# An antibody Fv against an ArsR family regulator

We begin with an antibody Fv that rests mainly on one helix of its target, an ArsR family transcriptional regulator from a Candidatus Bathyarchaeota archaeon. Every structure here is computed, and each verdict comes from a prediction, with no affinity measured.

The target sequence is: MGSKELRELLQHYYRRTIIRFCMEPRTFQEIVDHLAERAGIERGLAHVLAAEHLAILEERKAVKPTDGRWAATEEAIQALKK

The starting design is: VH: QVQLVQSGAEVKKPGSSVKVSCKASGGTIKYNFVSWVRQAPGQGLEWMGWIFMRFGDTNYAQKFQGRVIITADESSNTAYMELNSLKSEDTAVYYCAKSRFLDDYLYIDEFNGAFDIWGQGTMVTVSS VL: DIVLTQTPLSLPVSLGDQASISCRSSQSILDIYGEDQFHWYLQKPGQSPKLLIYKASNRESGVPDRFSGSGSGTDFTLKISRVEAEDLGVYFCSQADPTGVLTFGAGTKLELK

Co-folded model of the target and the binder:
Amino acid sequence: MGSKELRELLQHYYRRTIIRFCMEPRTFQEIVDHLAERAGIERGLAHVLAAEHLAILEERKAVKPTDGRWAATEEAIQALKK
Amino acid sequence: QVQLVQSGAEVKKPGSSVKVSCKASGGTIKYNFVSWVRQAPGQGLEWMGWIFMRFGDTNYAQKFQGRVIITADESSNTAYMELNSLKSEDTAVYYCAKSRFLDDYLYIDEFNGAFDIWGQGTMVTVSS
Amino acid sequence: DIVLTQTPLSLPVSLGDQASISCRSSQSILDIYGEDQFHWYLQKPGQSPKLLIYKASNRESGVPDRFSGSGSGTDFTLKISRVEAEDLGVYFCSQADPTGVLTFGAGTKLELK
């Protein structure tokens, strides 16, 4: 997982929004609520998008799970600053 | 290749509950939606709800809200569907199905409601 | 919930015929990216449903090119250019709305005359 691939992953508005919010550890429900509020989208849609995008972020190690919460990795935080 | 194997047929009395399992083999379904869909004899397909395996997030069809409970055990790669307060109208084959793989992540901006792998079905008969 | 209306409910054919199955949505299912979360399944006798077409027009891997899907928004069509014996069964259309709610059409039985 290179820094260029990670920067490309984080160009998507929803993934970028999740990473910023997960600079502090967040539960899945908190991520859903944040995405709905921040992106101005219906909560039903926010549920689906949060599941799909958080799954991608976890798979690509842009977030790490700890005790039912997700926190942005240092690599993701650095990629976001570019 | 992922395969979904469901628990065996069940015969139930009205008013009881049934819990059907759906175990994935040949690969993980950790990052998939798993839907439950039923089919009464000679009838069409009826969506009951789904779960996103990794996060345990569920969505239920309005018709089944309050009667259906969909759960997942990620460690055993298994989803479950429990239907309570059974009636004779609940006699059906119950299928599980998983969503398509997420390998096109750059273009995911909506729910991908296509289900590519289906279990073999579980016949549930509700009779007095 | 969105209602999908399939026509016809029964479609008797001879082998080699062209077949056409319609599915109409009670409201537009076109998403904000111009794509329809609309799908076709085939269920052969005694079998589980099998995905044929996803997102209105994309053939699933292993599906012969005699199958084609078209349409957008509210009106969708599945065509089989030359029906073969293995194509017989019940065809279901399906949609997912943006909130993740799924519905199915009632099915179209493709059967020999």

H: and L: mark the binder's heavy and light chains, each numbered sequentially; residues without a prefix are the target's. CDR-H1 and CDR-H2 lie along the helix from His47 to Glu59, CDR-H3 reaches across to Leu9, His12 and Arg15, and the light chain touches Gly44. We compare each mutant with the template, the best design so far.

## CDR-H2 and the patch around Phe28

First, H:Phe55 to Ile: predicted binding goes down sharply. The phenylalanine nestles against Phe28, Ala51, Leu54, Ala55 and Trp70, whereas the mutant finds no reliable pose. Isoleucine is also hydrophobic, so the flat ring's size and shape probably matter.

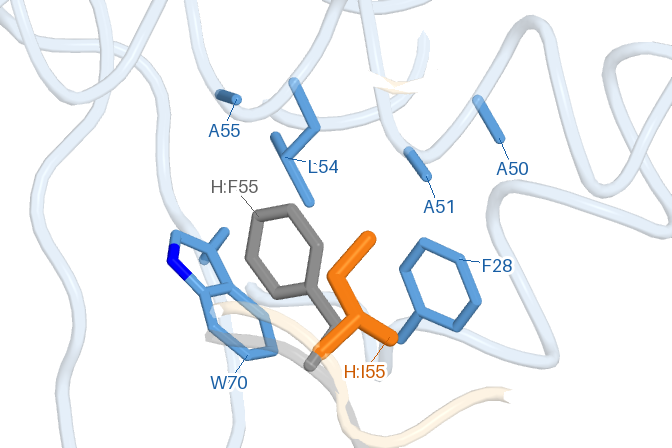
H:Phe55 to Ile on the earlier pose, near Phe28, Leu54 and Trp70, with the old side chain gray, the new orange and target residues blue. Here and below, any dashes link polar atoms that lie close in one sampled model; the text goes by what most predictions agree on, which may be fewer bonds.

With H:Phe55 to Tyr and H:Asp109 to Ser, modelled binding trails the template's badly. The model cannot settle on a pose. Tyrosine may bring a hydroxyl into nonpolar surroundings, but CDR-H3 also gives up the aspartate that hydrogen bonds to His12, so either could be responsible.

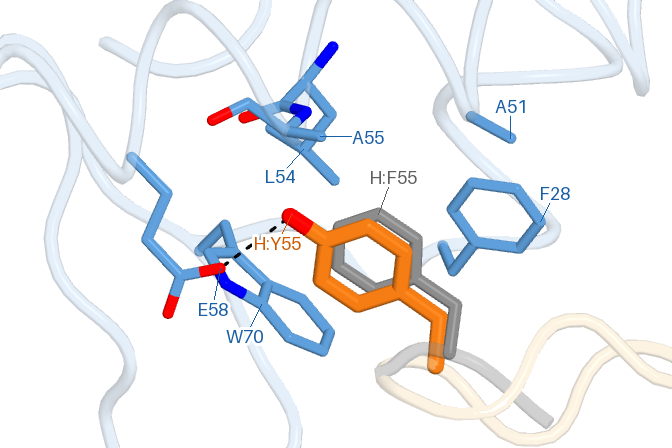
H:Phe55 to Tyr, with Phe28, Leu54 and Trp70.

Given H:Asp57 to Ser, predicted binding rises. Serine still lies against Phe28 and His47, though the hydrogen bond to His47 is missing in this model. A neutral residue plausibly costs less to shield from water beside an aromatic ring. This mutant becomes the template.

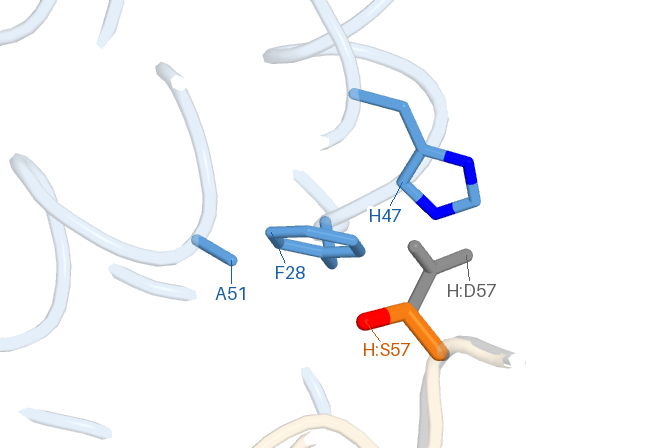
H:Asp57 to Ser, with Phe28, His47 and Ala51.

## The heavy chain around Glu52

Take H:Phe33 to Thr and H:Ile108 to Leu: computed binding stays put. In CDR-H1, threonine loses the ring's contact with Glu52. In CDR-H3, leucine keeps the backbone hydrogen bonds to His12 and His53 but lets go of Ile56. A new salt bridge from H:Lys30 to Glu58 may compensate. We keep the template.

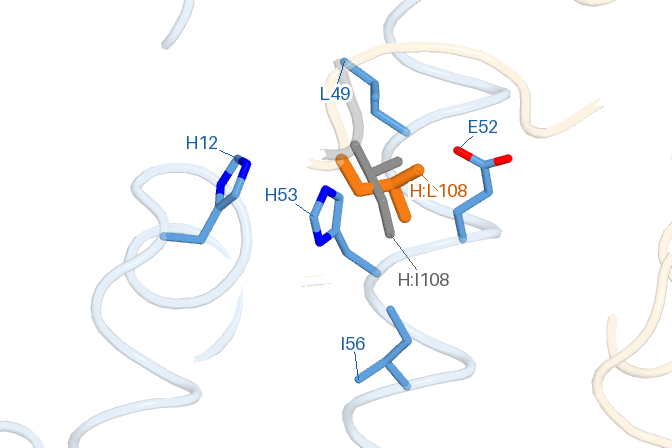
H:Ile108 to Leu, with His12, Glu52, His53 and Ile56.

For H:Phe33 to Asp with H:Tyr105 to Ala, predicted binding falls far short of the template's. No dependable pose emerges. Aspartate would put a negative charge near Glu52, while alanine removes the CDR-H3 ring that covers Leu9 and Ile56. Both are plausible penalties, and we cannot separate them.

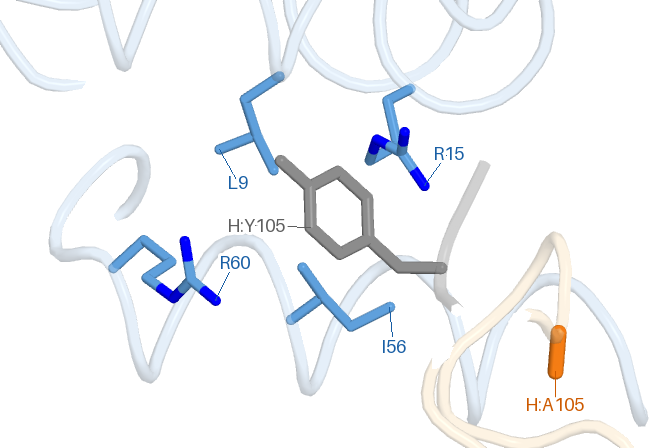
H:Tyr105 to Ala on the earlier pose, with Leu9, Arg15, Ile56 and Arg60.

Given H:Asp109 to Asn and H:Glu110 to Leu, modelled binding rises. Both CDR-H3 acids only graze the target. Asparagine remains peripheral, but leucine settles against Glu52, and the backbones of H:Leu110 and H:Phe111 hydrogen bond to that glutamate. H:Tyr105 loses some packing. Shedding two negative charges probably lets the loop approach Glu52, and we carry both substitutions forward.

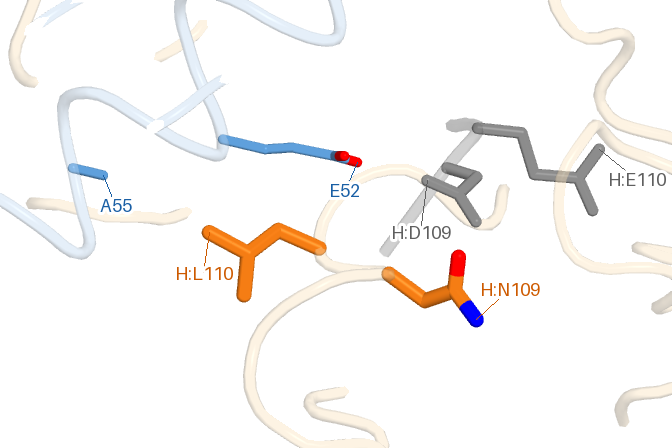
H:Glu110 to Leu and H:Asp109 to Asn, with the old binder laid onto the new pose near Glu52 and Ala55.

## Along the helix, from Leu45 to Glu58

Now H:Arg54 to Thr, H:Phe55 to Ile, H:Tyr107 to Phe and L:Tyr33 to Asp: predicted binding goes down steeply. The pose shifts, and threonine trades the Glu58 salt bridge for contact with Ala55. H:Phe107 makes a backbone hydrogen bond to His12 in place of packing on Ile56, and L:Asp33 holds no lasting contact. H:Ile55 reaches the same residues as phenylalanine, but recall how it fares alone: the same neighbours need not mean the same fit.

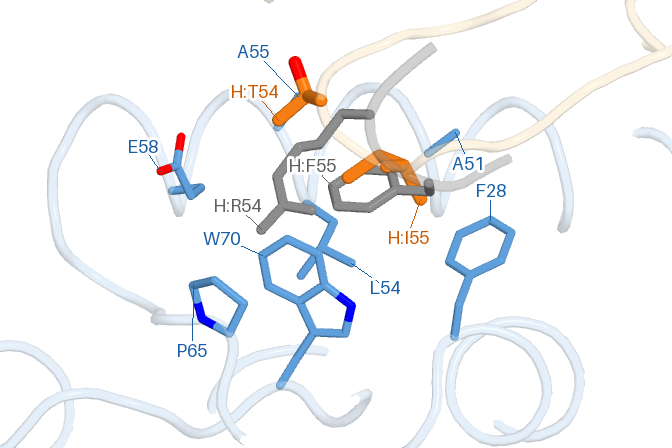
H:Phe55 to Ile and H:Arg54 to Thr, with Phe28, Ala55, Glu58 and Trp70.

With H:Leu110 to Asp, computed binding trails the template's. Both the packing and the backbone hydrogen bond to Glu52 disappear, and L:Ile32 leaves Leu49. This single substitution supports the inference that an acid here is repelled by Glu52.

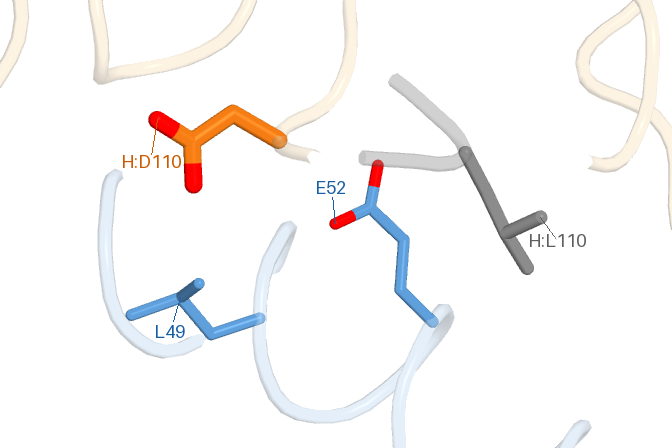
H:Leu110 to Asp, with the old binder laid onto the new pose near Leu49 and Glu52.

Given H:Lys30 to Asn, H:Phe55 to Met, H:Phe111 to Asn and L:Pro98 to Phe, predicted binding drops a long way. Methionine misses Ala51 and Ala55, H:Asn30 no longer reaches Glu58, and H:Asn111 loses Val48 while keeping its backbone bond to Glu52. L:Phe98 gains a backbone hydrogen bond with Leu45. Poorer filling at H:55 is a likely contributor, though it is not isolated here.

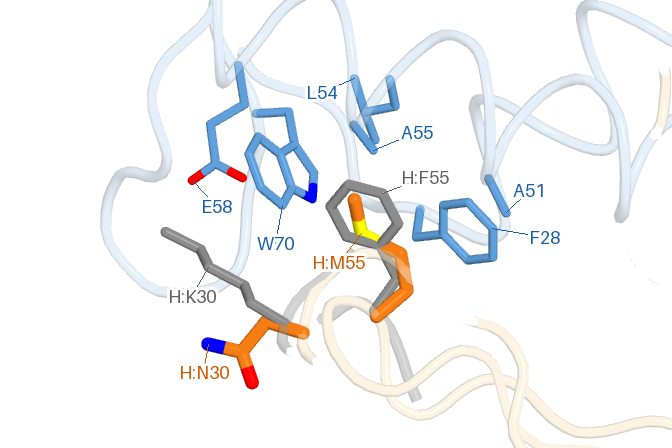
H:Phe55 to Met and H:Lys30 to Asn, with Phe28, Ala51, Ala55 and Glu58.

Consider H:Ser57 to Met and H:Phe111 to Val: modelled binding stays put. Methionine replaces the hydrogen bond that serine makes to His47 in this template with packing on His47 and Ala51, and it keeps Phe28. Valine loses touch with Val48 and Glu52. The effects may cancel, or both positions may be tolerant; the template stands.

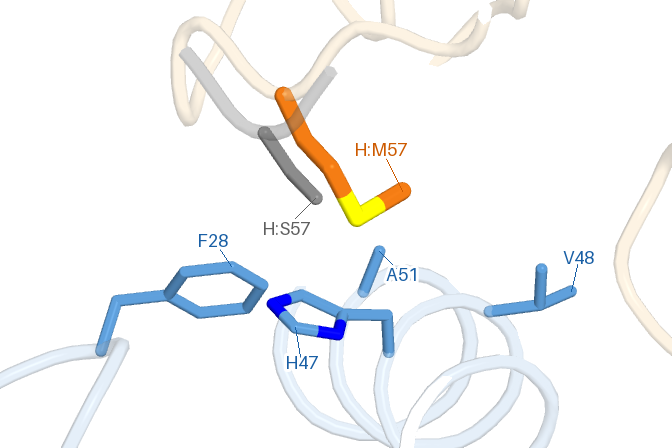
H:Ser57 to Met, with Phe28, His47 and Ala51.

For H:Phe33 to Tyr, H:Phe55 to Leu, H:Ser57 to Ala and H:Tyr107 to Trp, predicted binding lags far behind the template's. There is no trustworthy pose to inspect. The ring facing Trp70 is gone again, but so is the hydroxyl that bonds to His47, and larger side chains must fit near Glu52 and Ile56.

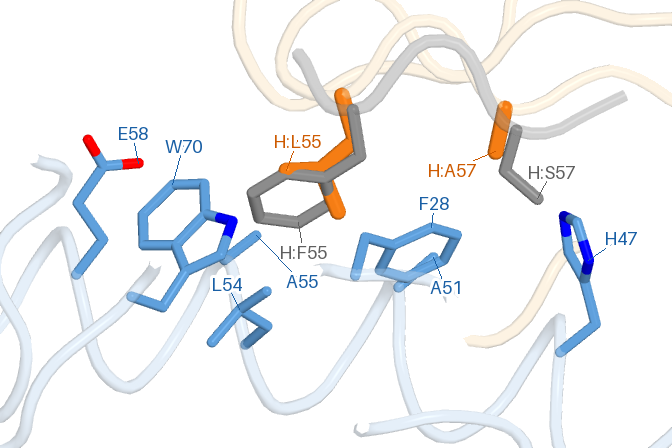
H:Phe55 to Leu and H:Ser57 to Ala, with Phe28, His47, Leu54 and Trp70.

## The light chain and the edges of the site

Given H:Phe111 to Arg and L:Ile32 to Val, computed binding stays level. Arginine forms no stable contact, despite phenylalanine's position beside acidic Glu52. In CDR-L1, valine touches Leu45 where isoleucine touches Leu49, and H:Phe101 picks up Ala55 and Ile56. These look like even trades, and neither substitution is kept.

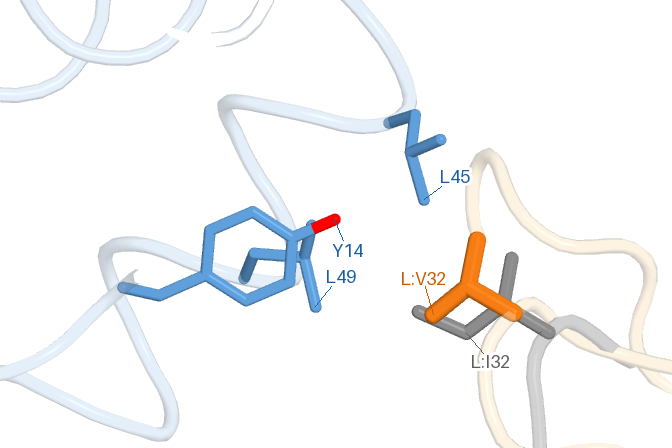
L:Ile32 to Val, with Tyr14, Leu45 and Leu49.

Next, H:Phe101 to Asp, H:Asn112 to Ala, L:Pro98 to Asn and L:Thr99 to Ser: predicted binding goes up. CDR-L3 moves from glancing contact to a backbone hydrogen bond and packing between L:Asn98 and Leu45, plus a hydrogen bond from L:Ser99 to Glu42. H:Asp101, like its predecessor, stays off the target, and H:Ala112 just brushes Glu52. Nearby, H:Leu102 gains Glu52 and Ile56, while H:Leu110 shifts toward Val48. Both loops may be better seated, and all four substitutions enter the template together.

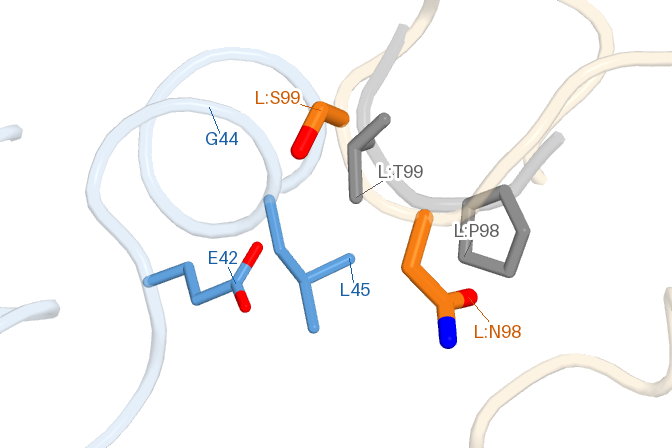
L:Thr99 to Ser and L:Pro98 to Asn, with Glu42, Gly44 and Leu45.

With H:Lys30 to Arg and L:Ala96 to Leu, modelled binding surpasses the template's. Lysine hardly reaches Glu58, whereas arginine, with its broad charged tip, forms a salt bridge. L:96 has no regular target contact either way. H:Asn109 gains a hydrogen bond to His12 and the H:Ala112 backbone gains one to Glu52, although L:Asn98 loses its bond with Leu45. The salt bridge is an appealing explanation, but leucine could act indirectly. We keep both.

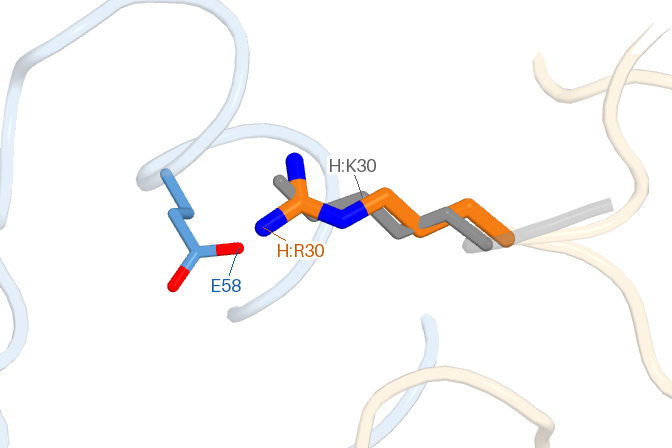
H:Lys30 to Arg, with Glu58.

## CDR-H3 beside Val48 and Leu49

Given H:Leu110 to Pro, predicted binding stays level. Leucine lies against Val48 and Leu49, and proline makes no persistent contact. That packing seems dispensable, suggesting that avoiding an acid matters more here. The template keeps leucine.

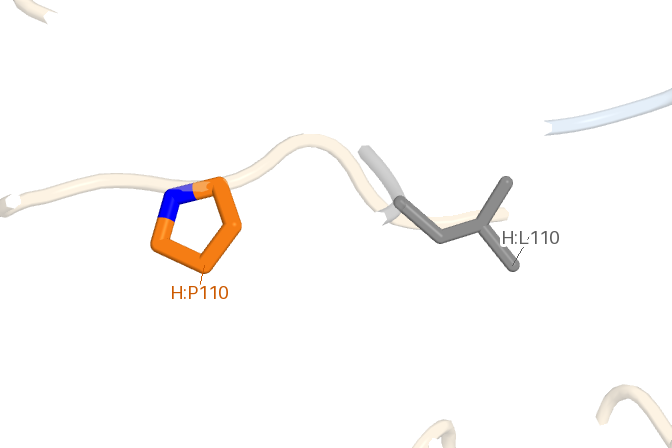
H:Leu110 to Pro, with the old binder laid onto the new pose and no target residue close enough to draw.

Take H:Phe33 to Leu and H:Leu110 to Ile: computed binding goes down sharply. H:Leu33 loses the ring's contacts with Val48, Ala51 and Glu52, while H:Ile110 touches Leu49 and Glu52. H:Tyr31 also loses its hydrogen bond to Glu58. The missing ring is a suspect, yet threonine there is tolerated in an earlier pairing, so the contacts do not settle the cause.

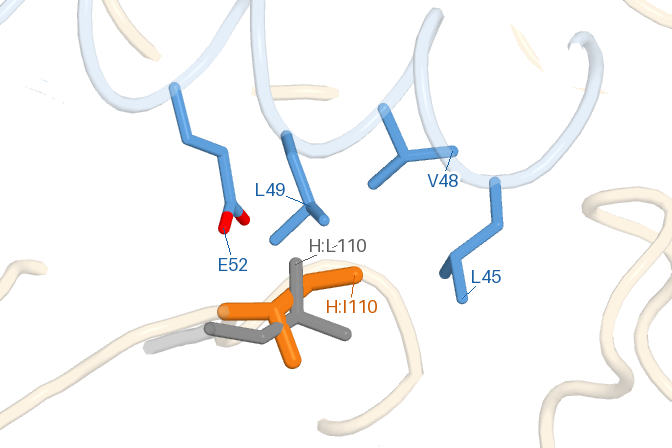
H:Leu110 to Ile, with Leu45, Val48, Leu49 and Glu52.

## What this target asks of a binder

The best design is the template that gains H:Arg30 and L:Leu96. It also carries H:Ser57, H:Asp101, H:Asn109, H:Leu110, H:Ala112, L:Asn98 and L:Ser99. It has a confidently modelled interface and is predicted to bind far better than the start.

Its sequence is: VH: QVQLVQSGAEVKKPGSSVKVSCKASGGTIRYNFVSWVRQAPGQGLEWMGWIFMRFGSTNYAQKFQGRVIITADESSNTAYMELNSLKSEDTAVYYCAKSRDLDDYLYINLFAGAFDIWGQGTMVTVSS VL: DIVLTQTPLSLPVSLGDQASISCRSSQSILDIYGEDQFHWYLQKPGQSPKLLIYKASNRESGVPDRFSGSGSGTDFTLKISRVEAEDLGVYFCSQLDNSGVLTFGAGTKLELK

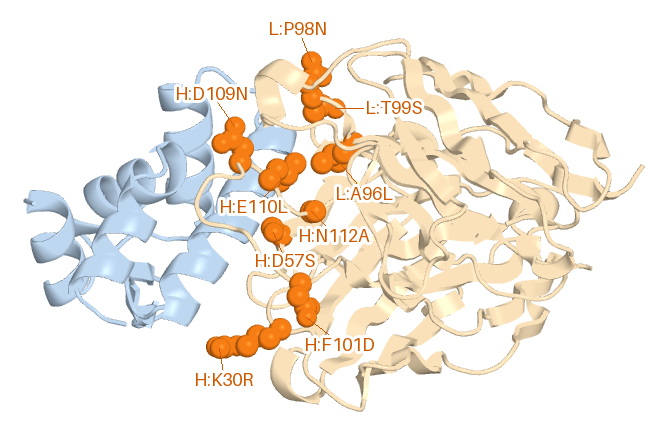
The final complex, with the target pale blue, the binder pale orange and side chains that differ from the start as orange spheres.

The predictions most clearly favor phenylalanine at H:55, against Phe28, Leu54 and Trp70. Every mutant replacing it fares far worse, although only isoleucine is tested alone. The preferred design adds aromatic rings along the helix at H:31, H:33, H:50 and H:52, and anchors CDR-H3 near Leu9, Arg15 and Arg60 through H:Tyr105.

Around Glu58, the models favor arginines at H:30 and H:54, with a hydrogen bond from H:Tyr31. Near Glu52, they favor neutral residues at H:109 and H:110 and a loop backbone that can donate hydrogen bonds. Serine suits H:57, and small polar residues in CDR-L3 belong to a favorable combination, while H:111 appears forgiving. Above all, the predictions argue against aspartate at H:57, an acid at H:110, and giving up the phenylalanine at H:55.